# A minibinder against a putative pterin-4-alpha-carbinolamine dehydratase

The target is a putative pterin-4-alpha-carbinolamine dehydratase, or possibly one domain of it.

Target sequence: MPQDAKLSAEEIAHALEPLPGWEVKAGKLHKEYRFPDFSRAMGFMVTSAFAIEAMNHHPEWCNVYNRVTVELISHDVGGITRRDVRLAAKLEETAQKML

The binder is an 80-residue minibinder that meets it with three helices.

Starting sequence: DDDDDDDDDDLSNDENIRRLFRKLMRLLREYAKKRRAGGADEEELEELKRRIRKTMLKLMKRLGVEPPDFFEEQLRAFFS

The predicted pose of the binder on its target:
């Protein structure tokens, strides 16, 4: 239950401190990644797919050329939860390997 | 056998990569779902692992993204 609880604005702001470029946009965690090329962007998505499916927590995301736009929300709660923050942190780890 | 539709000579490399990625996502989700449900047929799980590994190798080749050890670690952790 605590992992699924809707986070307050203060809790979100604190959680995003170590996650550069992540922000709250339209009620979701949001970041646009820019990689050197298409192959690196797809490598990021392929690698991230493993964490996404292992966590059973799926982002709203898209890829255009070298860019990947990611939005995270917990629809079952109607807000941002610790699950969203955890996935954002994992995506950040993966992205650092592909940049 | 759905391996036959993984690559299409009439499609660009980018289009083939996207097809392989969509296939990988389907297979990963199917595997994870069967593992969570419990009581899964071991033969089905092993077949899914084989298809996931094959799809991943095709993706790695087309993407030119190295190192292979990095992706092998991801696969091992996911299947464990």
């Amino acid at each position: 239950m605590p992992q699924d609880a809707k986070l307050s604005a203060e809790e979100i702001a604190h959680a995003l401190e170590p996650l550069p470029g992540w922000e709250v946009k339209a009620g979701k965690l949001h970041k646009e990644y820019r990689f050197p090329d298409f192959s690196r962007a797809m490598g990021f998505m392929v690698t991230s797919a493993f964490a996404i499916e292992a966590m059973n927590h799926h982002p709203e995301w898209c890829n255009v050329y070298n860019r990947v736009t990611v939005e995270l929300i917990s629809h079952d709660v109607g807000g941002i939860t610790r699950r969203d923050v955890r996935l954002a942190a994992k995506l950040e780890e993966t992205a650092q390997k592909m940049l | 056998d759905d391996d036959d539709d993984d690559d299409d000579d009439d499609l660009s490399n980018d289009e083939n990569i996207r097809r392989l990625f969509r296939k990988l996502m389907r297979l990963l989700r199917e595997y994870a779902k069967k593992r969570r449900a419990g009581g899964a047929d071991e033969e089905e799980l092993e077949e899914l692992k084989r298809r996931i590994r094959k799809t991943m190798l095709k993706l790695m080749k087309r993407l030119g993204v190295e190192p292979p050890d990095f992706f092998e670690e991801q696969l091992r952790a996911f299947f464990s």

The site follows a largely hydrophobic helical stretch of the target from Phe38 to Ala54, taking in Met42, Val46, Phe50 and the acidic Glu53. Around it lie loop residues Asn56 and His58, strand residues Trp61 and Asn63, and a further helix carrying Glu93 and Met98.

Every structure and binding outcome here is a computer prediction, and none is measured. Each mutant carries two swaps in the binder and is compared with the parent, the leading design at that point.

## The Glu53 edge and the Phe50 patch

Swapped into the parent, R36S+F71I impairs predicted binding. Binder Arg36 hydrogen-bonds to the backbone of target Glu53 and rests against Asn56, while the short serine holds no lasting contact. Binder Phe71 only grazes target Val46 and Thr47, and isoleucine lets go of both. Binder Leu63 also loses its backbone hydrogen bond to target Ser39. New contacts elsewhere do not appear to compensate, and the starting design remains the parent.

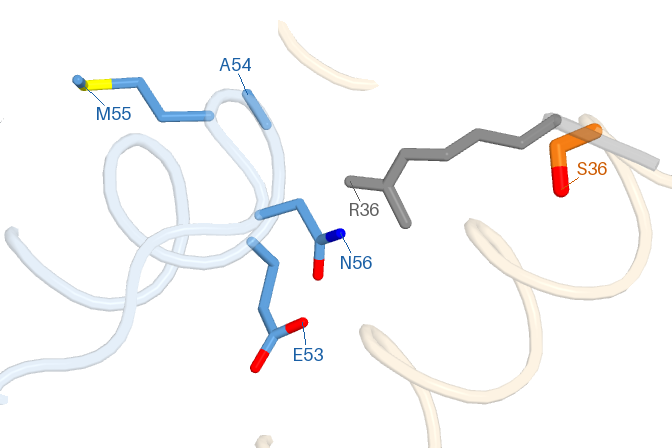
R36S beside target Glu53, Ala54, Met55 and Asn56, with the old side chain gray, the new one orange and target residues blue. Dashes in these pictures mark polar contacts in a single prediction; the discussion ignores those that don't recur across predictions.

For Q74D+F78Y, predicted binding is much lower. Binder Gln74 lies against target Phe50, but aspartate loses that contact and brings a charge near a hydrophobic surface. Binder Phe78 covers target Phe50, Glu53 and Ala54, and tyrosine keeps Phe50 and Ala54 only. This mutant alone cannot tell which swap costs more.

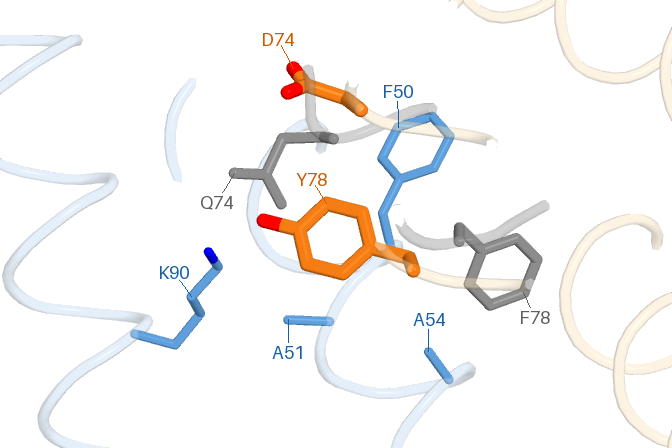
F78Y and Q74D near target Phe50, Ala51, Ala54 and Lys90, with the old binder overlaid on the new pose.

According to the prediction, L28D+R29H binds far worse than the parent. Binder Leu28 sits among target Ala49, Phe50 and Glu53, and binder Arg29 forms a salt bridge with Glu53. The mutant cannot be placed reliably, so its contacts are unknown. Plausibly, trading a hydrophobic group for an acid beside Glu53 while removing its positive partner makes the two surfaces repel.

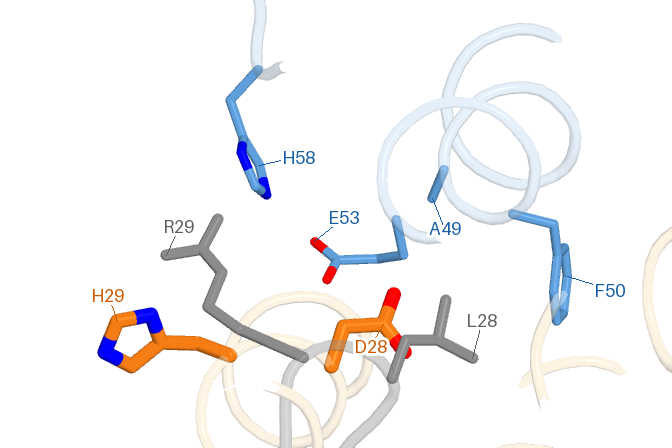
L28D and R29H with target Ala49, Phe50, Glu53 and His58.

M56I+Q74M is expected to leave the binder much less able to bind. In the parent, binder Met56 on helix 2 reaches target Val46 and Phe50, and Gln74 meets Phe50 from helix 3. No trustworthy complex emerges for the mutant. Both replacements are hydrophobic, so greasiness alone is evidently insufficient. The shorter, branched isoleucine may fit poorly, though neither swap is isolated.

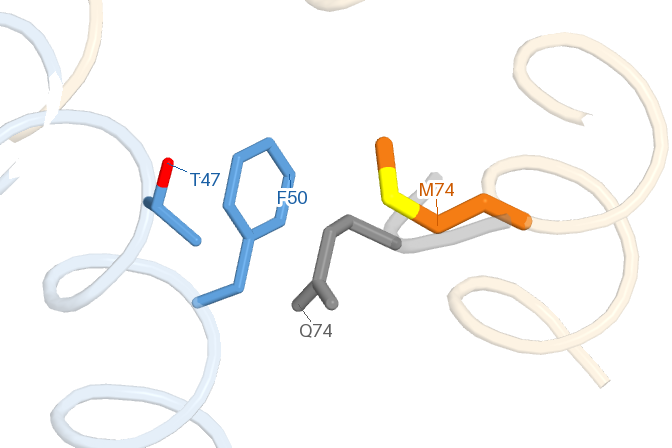
Q74M near target Thr47 and Phe50, with the mutant overlaid on the parent's pose.

The predicted outcome of R29L+F70Q is a large loss. Leucine cannot make the salt bridge from binder Arg29 to target Glu53. Glutamine puts a polar amide where binder Phe70 lays its ring against target Thr47 and Met98. The mutant's position on the target is uncertain, and either change could be responsible.

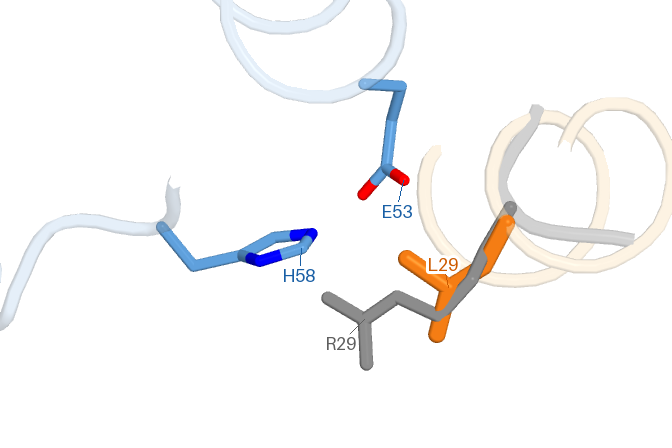
R29L near target Glu53 and His58, with the mutant overlaid on the parent's pose.

## The Phe38 end and the central helical face

With R18Y+L24A in place, the target is predicted to be engaged better than by the parent. Binder Arg18 leans on target Phe38 and hydrogen-bonds to Asn63. Tyrosine keeps both interactions and adds Met42, suggesting that a ring with a polar tip suits this boundary between hydrophobic and polar surface. Binder Leu24 only brushes target Val46, so alanine gives up little direct contact. Elsewhere, binder Leu59, Pro68 and Phe70 pick up target Val46, Met98 and Glu93, respectively. The credit belongs to the pair, and this mutant becomes the parent.

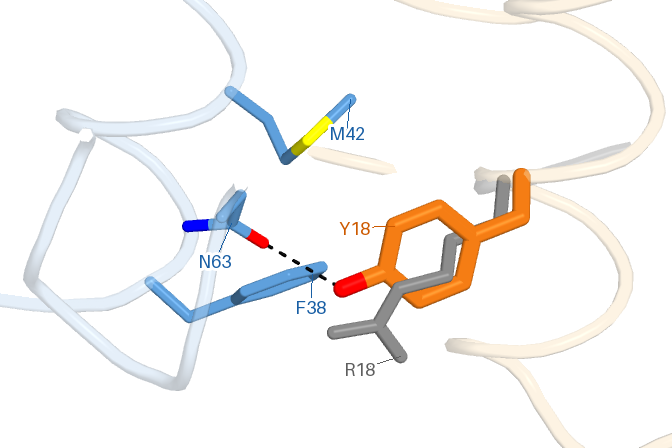
R18Y with target Phe38, Met42 and Asn63.

Introduced into this parent, L75F+F78M sharply impairs predicted binding. Binder Leu75 and Phe78 both press against target Phe50. Moving the aromatic ring one helical turn earlier and leaving a flexible methionine at 78 gives no dependable placement. The shape of the cluster around Phe50 probably matters as well as its hydrophobicity.

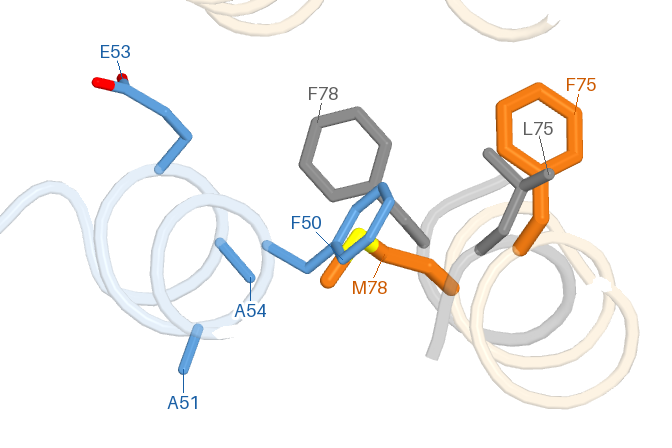
F78M and L75F near target Phe50, Ala51, Glu53 and Ala54, with the mutant overlaid on the parent's pose.

For L59Q+F78W, predicted binding is far lower. Binder Leu59 touches target Val46, a nonpolar partner that offers glutamine no hydrogen bond. Tryptophan needs more room than binder Phe78 occupies over target Phe50 and Ala54. Both are possible causes, but the modelled complex is too uncertain to confirm either.

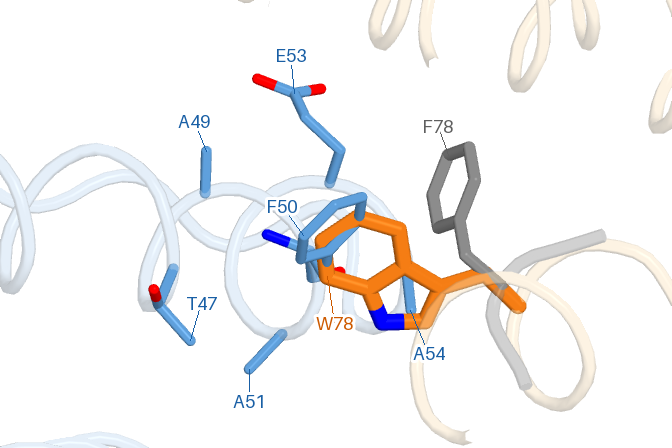
F78W near target Phe50, Glu53 and Ala54, with the mutant overlaid on the parent's pose.

The prediction has L28Y+Q74L binding much worse than the parent, with no reliable docking arrangement. Tyrosine may be too bulky for the place binder Leu28 fills beside target Ala49, Phe50 and Glu53. Leucine removes the amide of binder Gln74, next to target Phe50. Acidic and hydrophobic replacements at 74 have now both accompanied large losses, though always with a second swap.

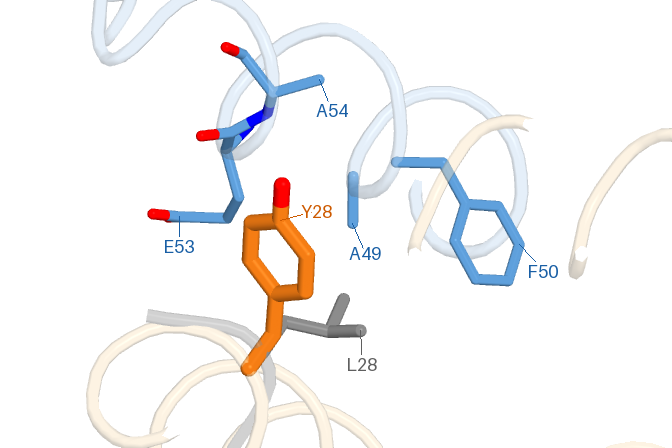
L28Y near target Ala49, Phe50, Glu53 and Ala54, with the mutant overlaid on the parent's pose.

## The Ser39 and Met98 flanks

L63Y+P68F is expected to leave the binder less able to bind. Binder Leu63 nestles against target Ser39 and Met42, with a backbone hydrogen bond to Ser39, and binder Pro68 touches target Met98 from a loop. Neither aromatic replacement keeps a stable contact, and binder Asp14 comes away from target Phe38. The larger rings may not fit, and losing proline may loosen the loop.

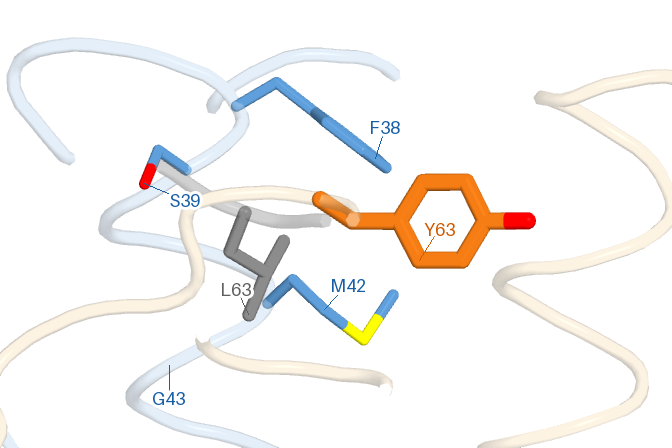
L63Y with target Phe38, Ser39, Met42 and Gly43.

## Along the helix from Met42 to Ala54

The predicted outcome of A32K+M56I is a large loss. Binder Ala32 just reaches target Glu53, so lysine might have offered a complementary charge, but the mutant finds no convincing placement. Isoleucine again replaces binder Met56 at target Val46 and Phe50. Two large losses with different partners cast suspicion on M56I without clearing A32K.

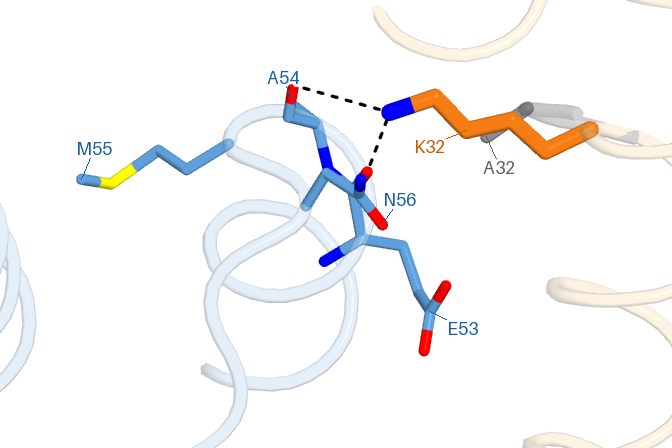
A32K with target Glu53, Ala54, Met55 and Asn56.

With F21V+L28I in place, predicted engagement is worse than the parent's. Binder Phe21 spans target Met42, Met45 and Val46, whereas valine reaches only Met42. Isoleucine at 28 retains leucine's partners, target Ala49, Phe50 and Glu53. Binder Met25 shifts from target Ala49 to Met45, as though following the vacated space, and contacts at target Thr47 and Met98 slip. The missing ring seems the likelier cause.

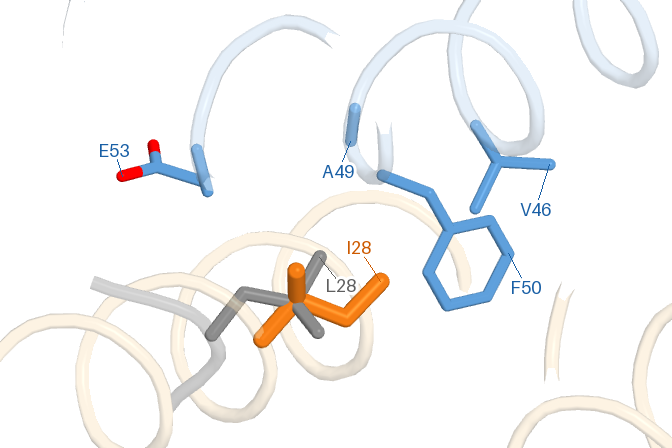
L28I with target Val46, Ala49, Phe50 and Glu53.

Swapped into the parent, F21W+R29Y greatly impairs predicted binding. Tryptophan keeps the partners of binder Phe21 and extends to target Ala49 and Trp61. Tyrosine at 29 still touches target Glu53, but lacks arginine's salt bridge to it and hydrogen bond to His58. At the far end, binder Asp14 leaves target Phe38 and binder Tyr18 loses its bond to target Asn63. Wider hydrophobic coverage apparently does not make up for these losses, and the bulkier ring may itself displace the helix.

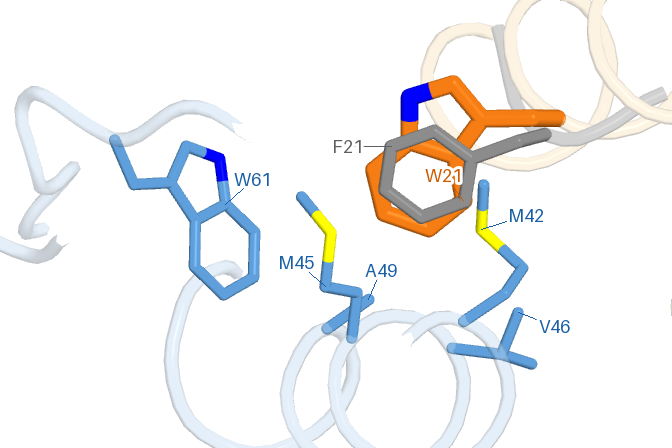
F21W with target Met42, Met45, Val46, Ala49 and Trp61.

For M56L+F78L, predicted binding is much lower. Leucine at 56 only skims target Val46 and Phe50, which methionine contacts firmly. Leucine at 78 keeps target Phe50 and Ala54 but misses Glu53. Binder Leu28 also loses target Ala49 and Glu53. Shortening both side chains seems to loosen the central cluster, despite a new hydrogen bond from binder Arg36 to target Asn56.

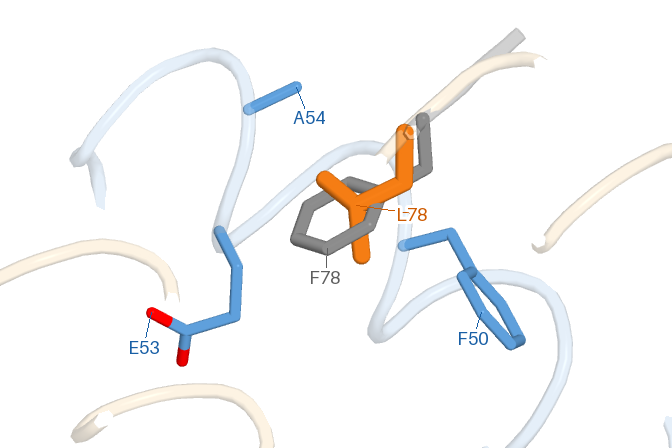
F78L with target Phe50, Glu53 and Ala54.

According to the prediction, D14H+F78Y binds about as well as the parent, which stays unchanged. Histidine at 14 rests on target Phe38 as aspartate does. Tyrosine at 78 this time retains target Phe50, Glu53 and Ala54, and binder Phe21 gains target Trp61. Tyrosine therefore looks tolerable at 78, which points to Q74D in the earlier loss, although the parent and the accompanying swap differ.

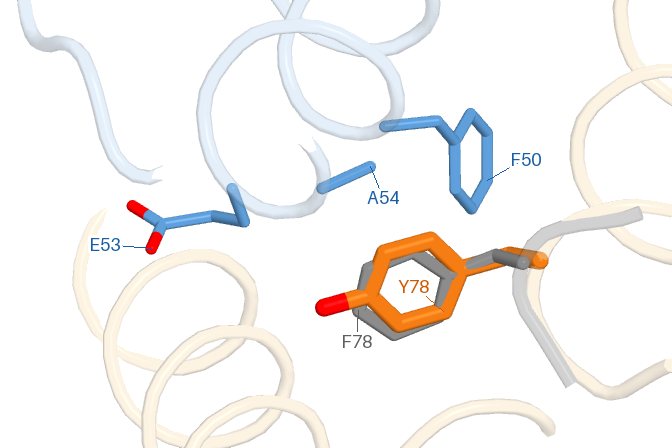
F78Y with target Phe50, Glu53 and Ala54.

## Around Val46 and Thr47

M60F+L63I is expected to leave the binder less able to bind. Phenylalanine at 60 turns a glancing contact with target Val46 into a full one, and isoleucine at 63 preserves leucine's interactions with target Ser39 and Met42. These local contacts do not explain the drop. However, binder Phe70 loses target Glu93 and Thr94, and binder Phe71 loses Thr47, so helix 3 may be nudged out of place.

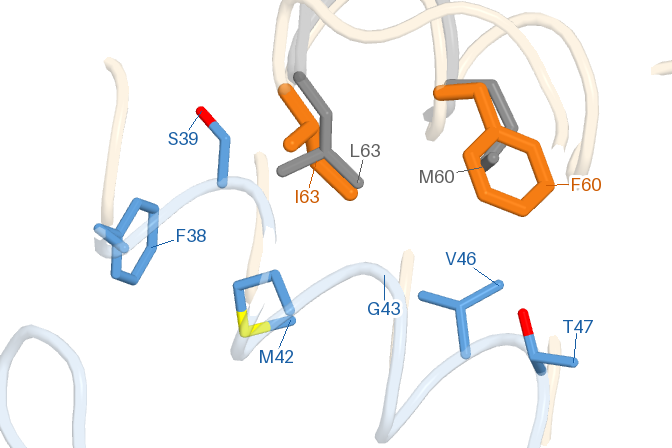
L63I and M60F with target Phe38, Ser39, Met42, Gly43, Val46 and Thr47.

The predicted outcome of A24F+F71M is an improvement. Binder Ala24 has no lasting contact, while phenylalanine reaches target Val46, Ala49 and Phe50. Binder Phe71 lies on target Thr47 and Phe50, and the flexible methionine settles along Gly43, Val46 and Thr47 instead. Binder Met60 takes up target Val46 as binder Met56 and Leu59 release it, and binder Phe21 and Leu63 gain target Trp61 and Phe38, respectively. The swaps may cooperate, with one ring arriving at Phe50 as another leaves, but their effects are not separated. Both are kept.

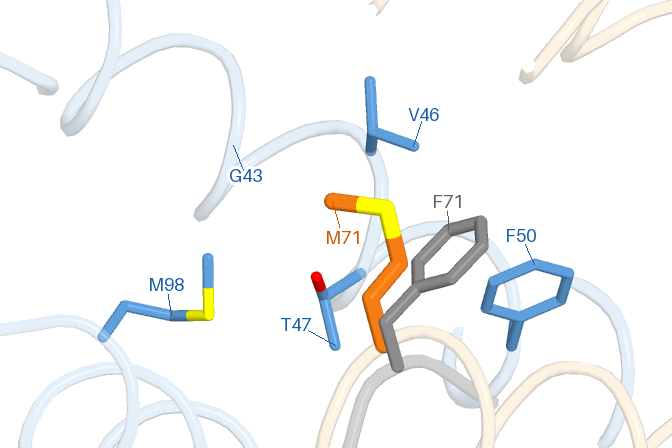
F71M with target Gly43, Val46, Thr47, Phe50 and Met98.

## The final complex

That last mutant is the best design overall. It differs from the start by R18Y+L24F+F71M, has a confidently modelled interface, and is predicted to bind far better than the starting design.

Final sequence: DDDDDDDDDDLSNDENIYRLFRKFMRLLREYAKKRRAGGADEEELEELKRRIRKTMLKLMKRLGVEPPDFMEEQLRAFFS

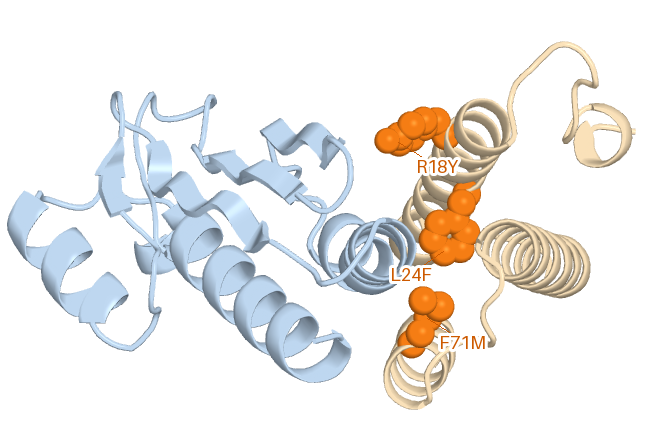
The whole final complex, with the target pale blue, the binder pale orange and side chains that differ from the start shown as orange spheres.

## What the predictions favor

Because the swaps come in pairs, each positional preference is an inference. The predictions favor a closely fitted hydrophobic cover over target Met42, Val46, Ala49 and Phe50. Binder Phe21, Phe24 and Leu28 supply it from helix 1, Met60 and Leu63 from helix 2, and Met71, Leu75 and Phe78 from helix 3. Position 78 seems to need a single aromatic ring, with tyrosine a possible alternative. Gln74 is worth keeping beside target Thr47 and Phe50, as are binder Pro68 and Phe70 against the target helix that carries Met98.

At the margins, they favor long side chains with polar tips. Binder Tyr18 combines contact with target Phe38 and a hydrogen bond to Asn63. Binder Arg29 pairs with target Glu53 and His58, and Arg36 reaches Asn56.

They disfavor acids at binder positions 28 and 74, removing the arginine at 29, shrinking Phe21, and replacing Met56 with a branched side chain. Added bulk appears to help where there is room, as at 24, but accompanies predicted losses at 21, 28, 60, 63, 68 and 75, and with tryptophan at 78.